The target is a YqgF/RNase H-like domain-containing protein from Veillonella.

Target sequence: MVLEPYVLAVDPGRDKTGVAILTKTAQLVMMDIVSTASVQKELETLLAMYPTITYMVCGNGTNHKVVGSIVKTLAISQERAFAFMNEKYTTEEARRRYFEVHPPTGWKKLVPKGMLYPPVPVDDITAWIIGERWLLVNEE

Starting nanobody, numbered sequentially along the chain: QVQLQESGGGLVQAGGSLRLSCAASGSISSGNQVTWYRQAPGKQREWVATMISDDDINYASSVEGRFTLSRDNAKNTVYLQMNSLKPEDTAVYYCNLIKKLREYWGQGTQVTVSS

Folding the sequences together gives this model.
């Protein structure tokens, strides 16, 4: 039996780091926000839980050097592929996607969508978008 | 199936320059990610640089400002220009390509930087 490869996407941040796991056809398996201080342990747990993760993709935005170093080191030591992905405009897209997943209710339905802000961080959705973009580039 | 061939390694004195080439048997489009790694004897393999696209290139801090990635689309070849070489740059350099969710490796080229 051939297990489907997964992609682990990481949205690095100074205090919070987004993670998302996708199938090769861009279906979301999980997403989460973890503390950057514990990101190595969190990534090790995900790699153990999802052994078919074949690609570890890290955004190349601000502060990616610390988290990116951890991702690269884990990819090398656990024999997985490492990739970077451009994070341009991912925050704006993540904000919009938050409201697709969590539609506004009550009085917020009356607010133009461009004026709504998520009540929580969207680092997990950003990681999801990074994974989708990486898969799209590699579809060819 | 893509095959990668590194070339351009050799012996050079500290402060010198070398240009490594990674030639692919198939096309390398601007969307295909090319990475250089290196491995010194007795050490873990080290990430050196990744070209995500022609205008999105990332370097390890140990080589930033000294190494430059570029590509020649007509030759399906990626180059790593290595300037201001130091003895600690001594390693076997490996080219890595990710294309259509497959990972390809070259066999490596030796770079030796003498004092």
């Amino acid at each position: 039996m051939v297990l489907e490869p997964y992609v682990l996407a990481v949205d690095p941040g100074r205090d919070k780091t987004g993670v998302a796991i996708l199938t090769k056809t861009a279906q979301l398996v999980m997403m989460d926000i973890v503390s950057t201080a514990s990101v190595q342990k969190e990534l090790e747990t995900l790699l153990a839980m999802y052994p078919t993760i074949t690609y570890m993709v890290c955004g190349n935005g601000t502060n990616h050097k610390v988290v990116g170093s951890i991702v690269k080191t884990l990819a090398i030591s656990q024999e997985r592929a490492f990739a970077f992905m451009n994070e341009k405009y991912t925050t704006e897209e993540a904000r919009r996607r938050y409201f697709e997943v969590h539609p506004p209710t009550g009085w917020k339905k009356l607010v133009p969508k461009g004026m709504l802000y998520p009540p929580v961080p969207v680092d997990d959705i950003t990681a999801w978008i990074i994974g989708e973009r990486w898969l799209l580039v590699n579809e060819e | 199936q893509v095959q990668l061939q590194e070339s351009g390694g050799g012996l050079v004195q500290a402060g010198g320059s070398l240009r490594l080439s990674c030639a692919a048997s198939g096309s390398i489009s601007s969307g295909n990610q090319v990475t250089w790694y290196r491995q010194a004897p007795g050490k873990q393999r080290e990430w050196v640089a990744t070209m995500i696209s022609d205008d999105d290139i990332n370097y390890a801090s140990s080589v930033e400002g000294r190494f430059t990635l570029s590509r020649d689309n007509a030759k399906n070849t990626v180059y790593l220009q290595m300037n201001s070489l130091k003895p600690e740059d001594t390693a076997v350099y490996y080219c890595n390509l990710i294309k259509k969710l497959r990972e390809y490796w070259g066999q490596g080229t030796q770079v030796t930087v003498s004092s």

All structures and effects described here come from computation, and none has been measured experimentally.

What does Q33M/N58Y/R102S do to the starting nanobody? It is predicted to diminish binding. In the starting design, binder Q33 in CDR1 hydrogen-bonds to the backbone of target strand residues F82 and F84, N58 in CDR2 rests against F84, and the backbone of R102 in CDR3 bonds to target Y55. Methionine cannot reproduce the glutamine's hydrogen bonds, which is one possible cost. However, the candidate has no reliable pose, and the three effects cannot be separated.

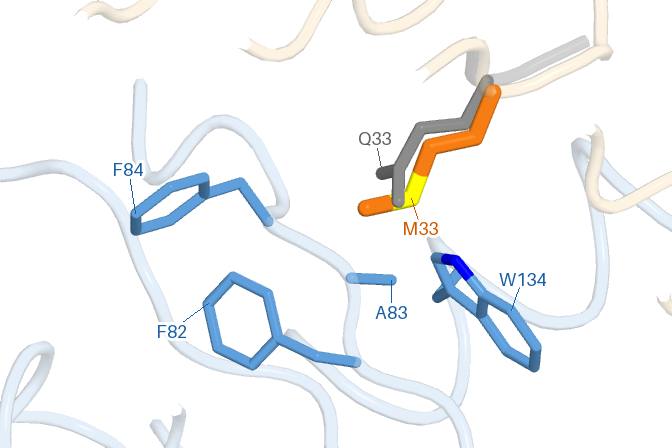
Q33M laid onto the earlier design's pose by target F82, A83, F84 and W134, with the old side chain gray, the new one orange and target residues blue. These views use one predicted model apiece and draw its polar contacts as dashes; the text counts only contacts that most of the models share.

How does N32D fare in CDR1? This candidate underperforms the starting design in silico. Binder N32 has no consistent contact with the target, and the aspartate variant cannot be placed with confidence. The mutation adds a negative charge while keeping nearly the same shape, but the contacts do not explain the decline.

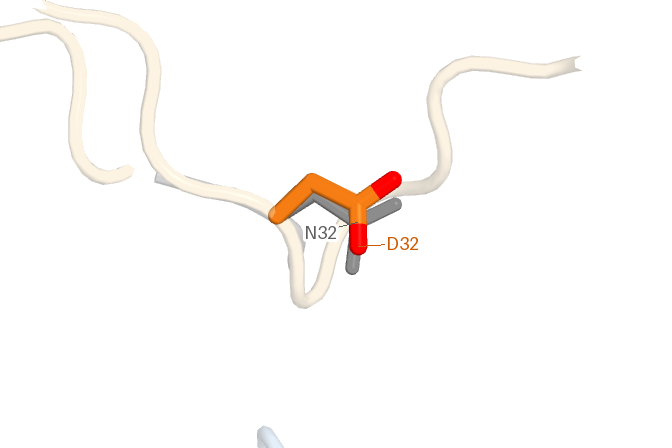
N32D, with no target residue near enough to be drawn.

What comes of S29R/D56A/L101W? Predicted affinity decreases. Binder S29 only grazes target E140, whereas D56 hydrogen-bonds to target N60. Binder L101 lies against target Y55 and the helix residues W134 and L135, and also bonds to Y55 through its backbone. Alanine gives up the aspartate's polar group, and tryptophan may be too bulky for the leucine's place, though neither idea can be checked without a dependable pose.

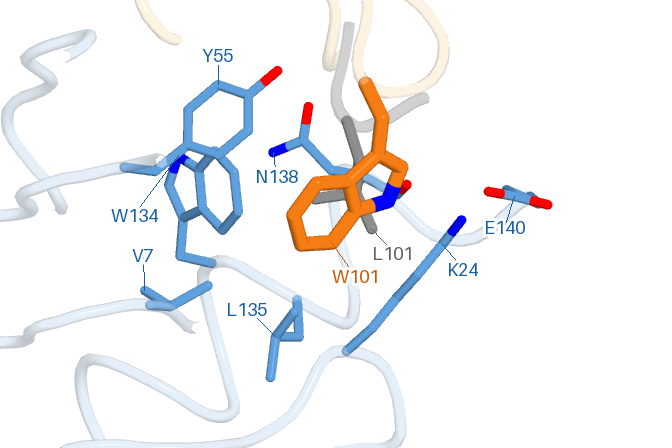
L101W among target V7, K24, Y55, W134, L135, N138 and E140.

What is the effect of R102Y in CDR3? The candidate is expected to be a weaker binder than the start. Binder R102 bonds to target Y55 through its backbone, which tyrosine could in principle do as well. Yet the variant's position on the target is uncertain. The arginine may contribute through its charge or its influence on the loop, since its one contact does not account for the result.

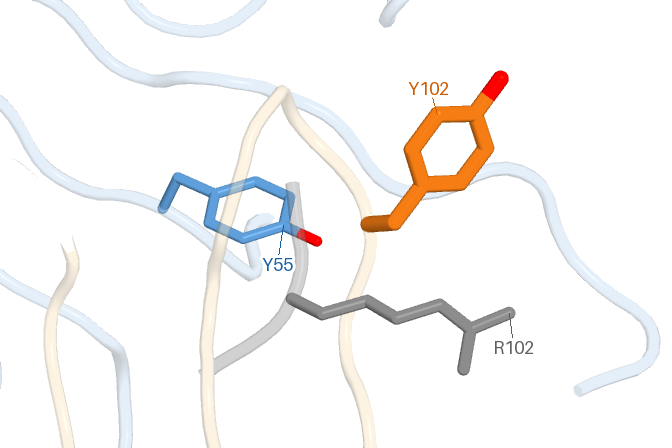
R102Y beside target Y55.

Does S53A in CDR2 change the prediction? It does, and the candidate underperforms in silico. Binder S53 makes no lasting contact with the target in the starting design, and no trustworthy pose emerges with alanine. Only a hydroxyl group is removed, and no lost interaction with the target explains the outcome.

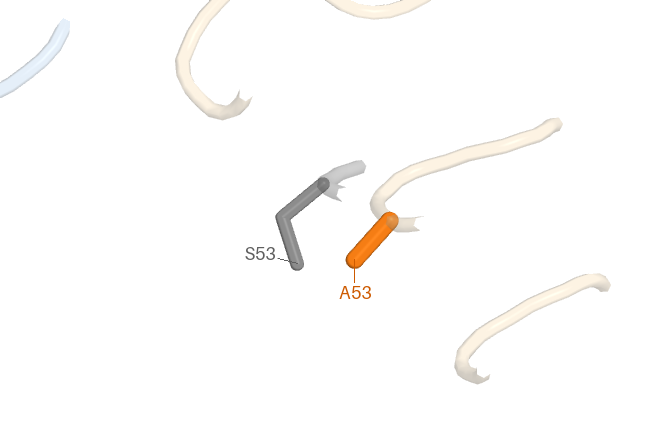
S53A, with no target residue within drawing range.

What happens with Q33L/D56S/I98L? The combination is predicted to weaken binding. Like methionine, leucine at binder position 33 cannot hydrogen-bond to the target strand through its side chain. Serine shortens the residue that reaches target N60, and I98L reshapes a CDR3 side chain that sits against target Y55 and W134. Any of these could matter, and the modelled complex is too uncertain to distinguish them.

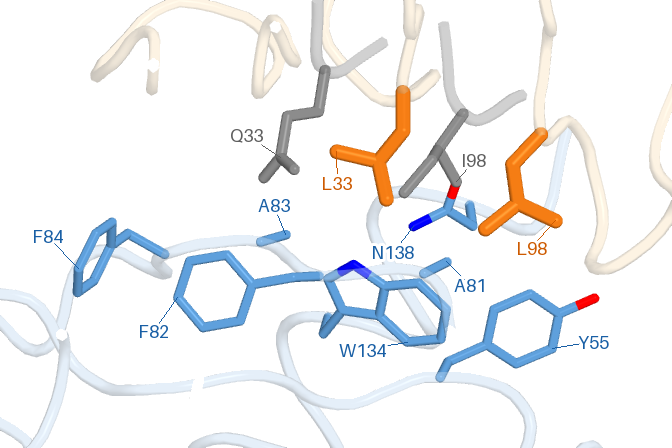
I98L and Q33L near target Y55, A81, F82, A83, F84, W134 and N138.

How does G31D/L101I/R102Y compare with the start? It is expected to bind more weakly. Binder G31 just brushes target V137, so aspartate introduces bulk and charge at the rim of the interface. Isoleucine keeps position 101 hydrophobic but branches closer to the backbone, which may alter the fit against target W134 and L135. No convincing pose is found, and because R102Y underperforms alone, the other two mutations cannot be judged.

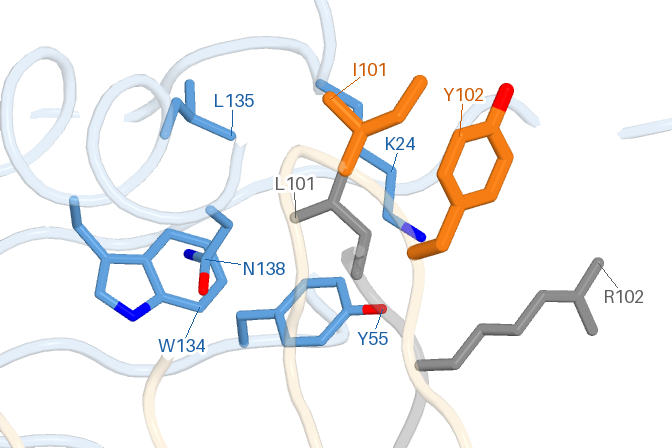
L101I and R102Y with target K24, Y55, W134, L135 and N138.

Where does I52R/K99R/L101S land? Its predicted affinity falls below that of the starting design. Binder I52 in CDR2 leans on the ring of target F84, and arginine puts a long, charged side chain in that spot. Binder K99 has only a glancing contact with target N138 and keeps its charge, while L101S strips away a hydrophobic side chain. Poorer nonpolar packing is a plausible cause, although the new contacts cannot be modelled reliably.

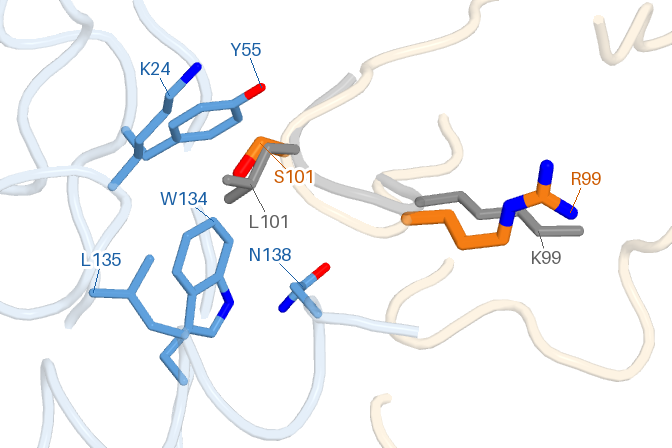
L101S and K99R laid onto the earlier design's pose, near target K24, Y55, W134, L135 and N138.

What about I52M/D56T/I98T? This candidate underperforms in silico. Methionine keeps binder position 52 nonpolar but makes it more flexible, and threonine at 56 removes the carboxylate that bonds to target N60. Threonine at 98 offers less hydrophobic surface to target Y55 and W134. The pose is unresolved, so no single mutation can be blamed.

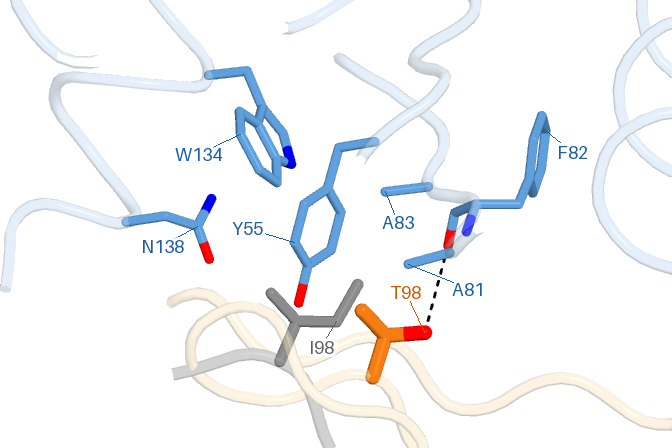
I98T near target Y55, A81, F82, A83, W134 and N138.

How does I52D do on its own? Predicted affinity drops relative to the start. The binder's isoleucine offers a nonpolar surface to target F84, and the aspartate variant finds no well-defined position on the target. A likely reason is that a small, charged group is costly to shield from water and makes a poor partner for the aromatic ring at this spot.

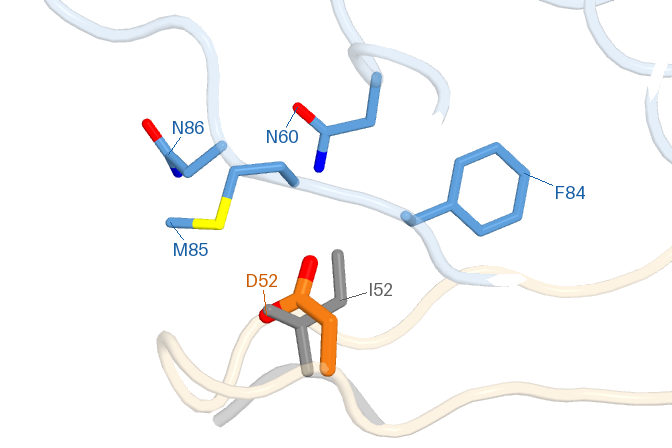
I52D laid onto the earlier design's pose, beside target N60, F84, M85 and N86.

And what does L101S do alone? It is predicted to diminish binding, so the starting nanobody remains the best design so far. Serine could still make the backbone bond to target Y55, but it is too small and polar to replace the leucine's packing against Y55, W134 and L135. Although the variant's pose is uncertain, this isolated mutation suggests that the side chain at binder position 101 matters in its own right.

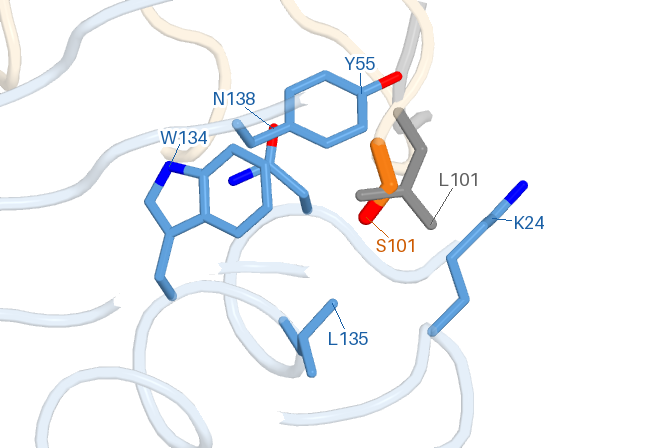
L101S with target K24, Y55, W134, L135 and N138.

What results from G31K/I52P/N58E? The combination is predicted to boost binding greatly, and it becomes the best design so far. The mutated binder residues keep much the same partners: K31 skims target V137, while P52 and E58 both lie against target F84. The clearer change is nearby, where binder D56 loses its hydrogen bond to target N60 and binder D55 now bonds to both N60 and N86, also nestling against N86.

Proline restricts the backbone while remaining nonpolar, so it may hold CDR2 in a shape that presents D55 to these target loop residues. That is an inference, since none of the three mutations is tested alone. All three are carried forward.

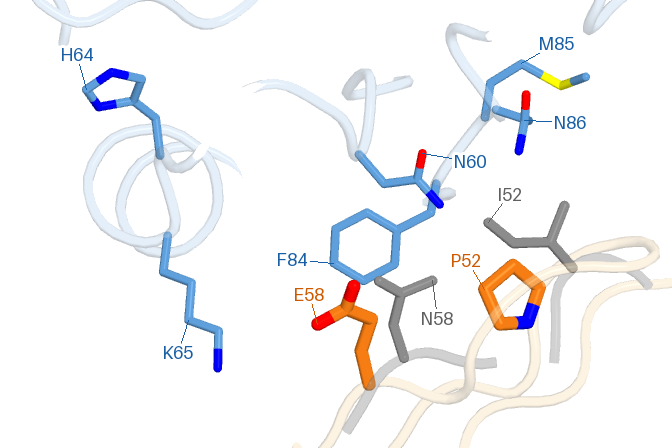
N58E and I52P near target N60, H64, K65, F84, M85 and N86.

What does E58N/K100G/L101F do to this design? Predicted affinity decreases sharply. In the best design so far, binder E58 contacts target F84, K100 rests on target E140, and L101 fits against target W134, L135 and N138. The candidate removes two charges, loosens CDR3 with a glycine and enlarges the leucine to an aromatic ring. It has no credible pose, leaving the share of each mutation unknown.

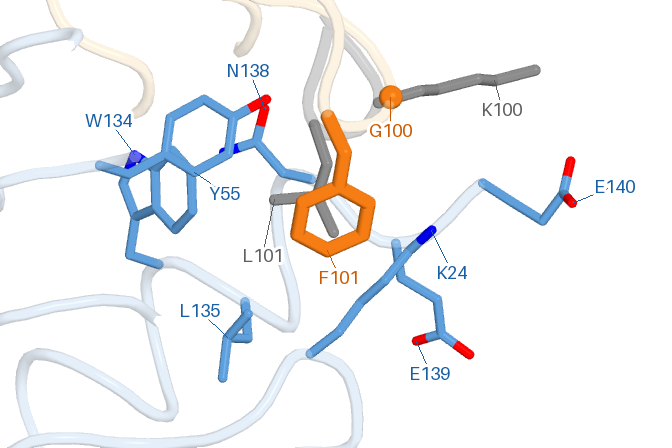
L101F and K100G with target K24, Y55, W134, L135, N138, E139 and E140.

How does S53A fare on the G31K/I52P/N58E background? Here it outperforms the best design so far in silico, and it is carried forward. Serine and alanine at binder position 53 both make only faint contact with target V137, so the contacts do not explain the gain. The same mutation underperforms in the starting design, which suggests that its effect depends on its surroundings, perhaps on the neighboring proline.

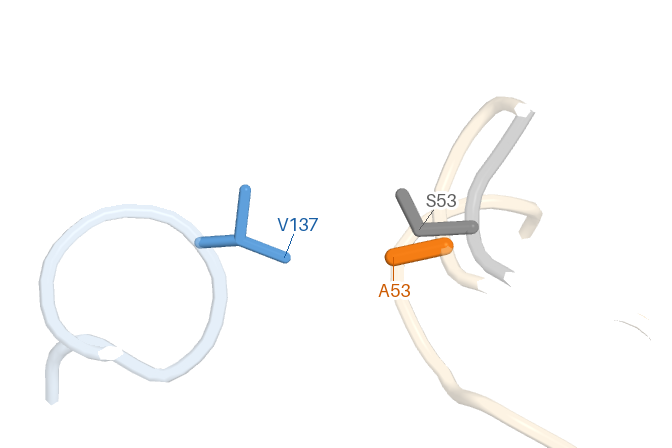
S53A next to target V137.

What follows from E58K/Y59F/R102I? The candidate is expected to be a much weaker binder than the best design so far. In that design, binder E58 hydrogen-bonds to target H64 as well as touching F84. Lysine reverses the charge near a helix that also carries target K65, which may be unfavorable. Binder Y59 has no regular target contact, and R102I replaces the residue whose backbone bonds to target Y55. With no secure pose, charge reversal is only one possible explanation.

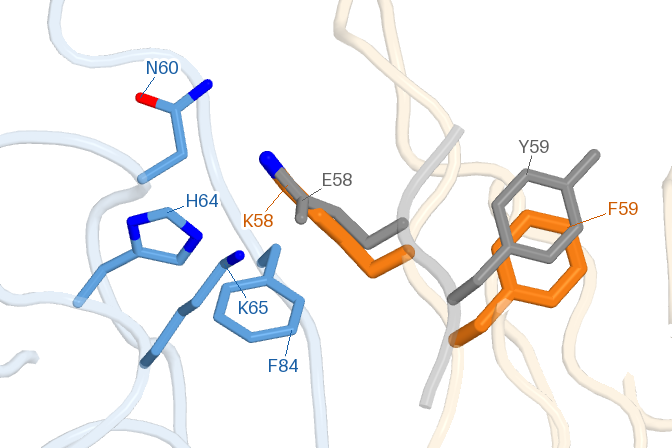
E58K and Y59F near target N60, H64, K65 and F84.

How does A53S/E58N/L101F compare? It underperforms by a wide margin in silico and is not kept. Binder S53 still grazes target V137, and N58 retains the contacts with target H64 and F84 while adding a hydrogen bond to N60. Binder F101 keeps the leucine's contacts and also reaches target K24 and E139. Meanwhile, binder D55 loses its hydrogen bond to target N86.

That loss may contribute, as may undoing the favorable S53A, but the contacts do not fully explain so large a drop. A side chain that touches more of the target does not necessarily improve the prediction.

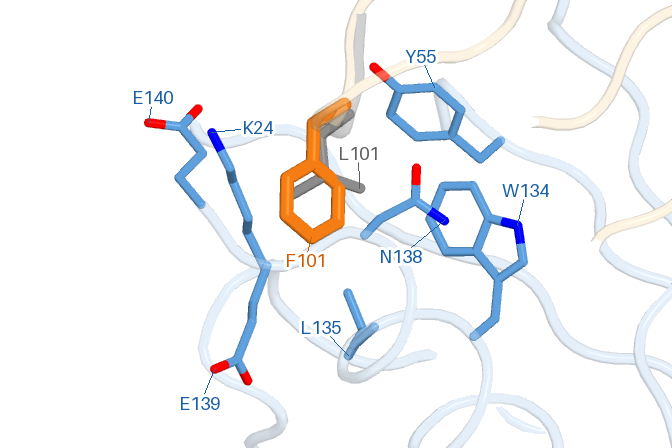
L101F among target K24, Y55, W134, L135, N138, E139 and E140.

The best design overall is G31K/I52P/S53A/N58E, which has a confidently modelled interface and is predicted to bind far more strongly than the start.

Its sequence: QVQLQESGGGLVQAGGSLRLSCAASGSISSKNQVTWYRQAPGKQREWVATMPADDDIEYASSVEGRFTLSRDNAKNTVYLQMNSLKPEDTAVYYCNLIKKLREYWGQGTQVTVSS

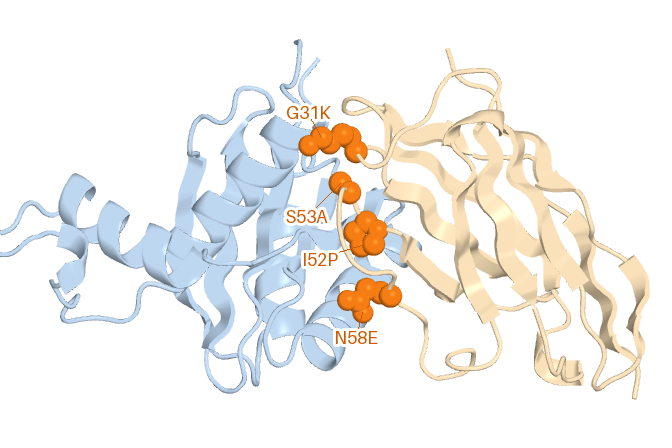
The whole final complex, with the target pale blue, the binder pale orange and the side chains that differ from the start as orange spheres.

What does this target want from a binder? Along the target's A81 to F84 strand, the predictions favor a hydrogen-bonding side chain like binder Q33 for the exposed backbone, with T50, P52 and E58 gathered around the F84 ring. They favor polar partners for the residues nearby: binder D55 for target N60 and N86, and binder E58 for target H64. Binder K31, which rests on target V137, is supported only together with P52 and E58, and A53 is favored only on that background.

In CDR3, the predictions favor keeping the hydrophobic L101 against target W134, L135 and N138, along with the backbone bonds from L101 and R102 to target Y55. Binder K100 and E103 flank these, touching target E140 and A81. Framework residues Y37 and Q44 meet target I76, and W47 meets target K72, though none of the three is varied.

The clearest things to avoid, each unfavorable alone in the modelled starting design, are aspartate at binder position 32 or 52, serine at 101 and tyrosine at 102. Nonpolar replacements for Q33, aromatic residues at 101 and lysine at 58 appear only in combinations predicted to bind more weakly, so the case against them is less certain.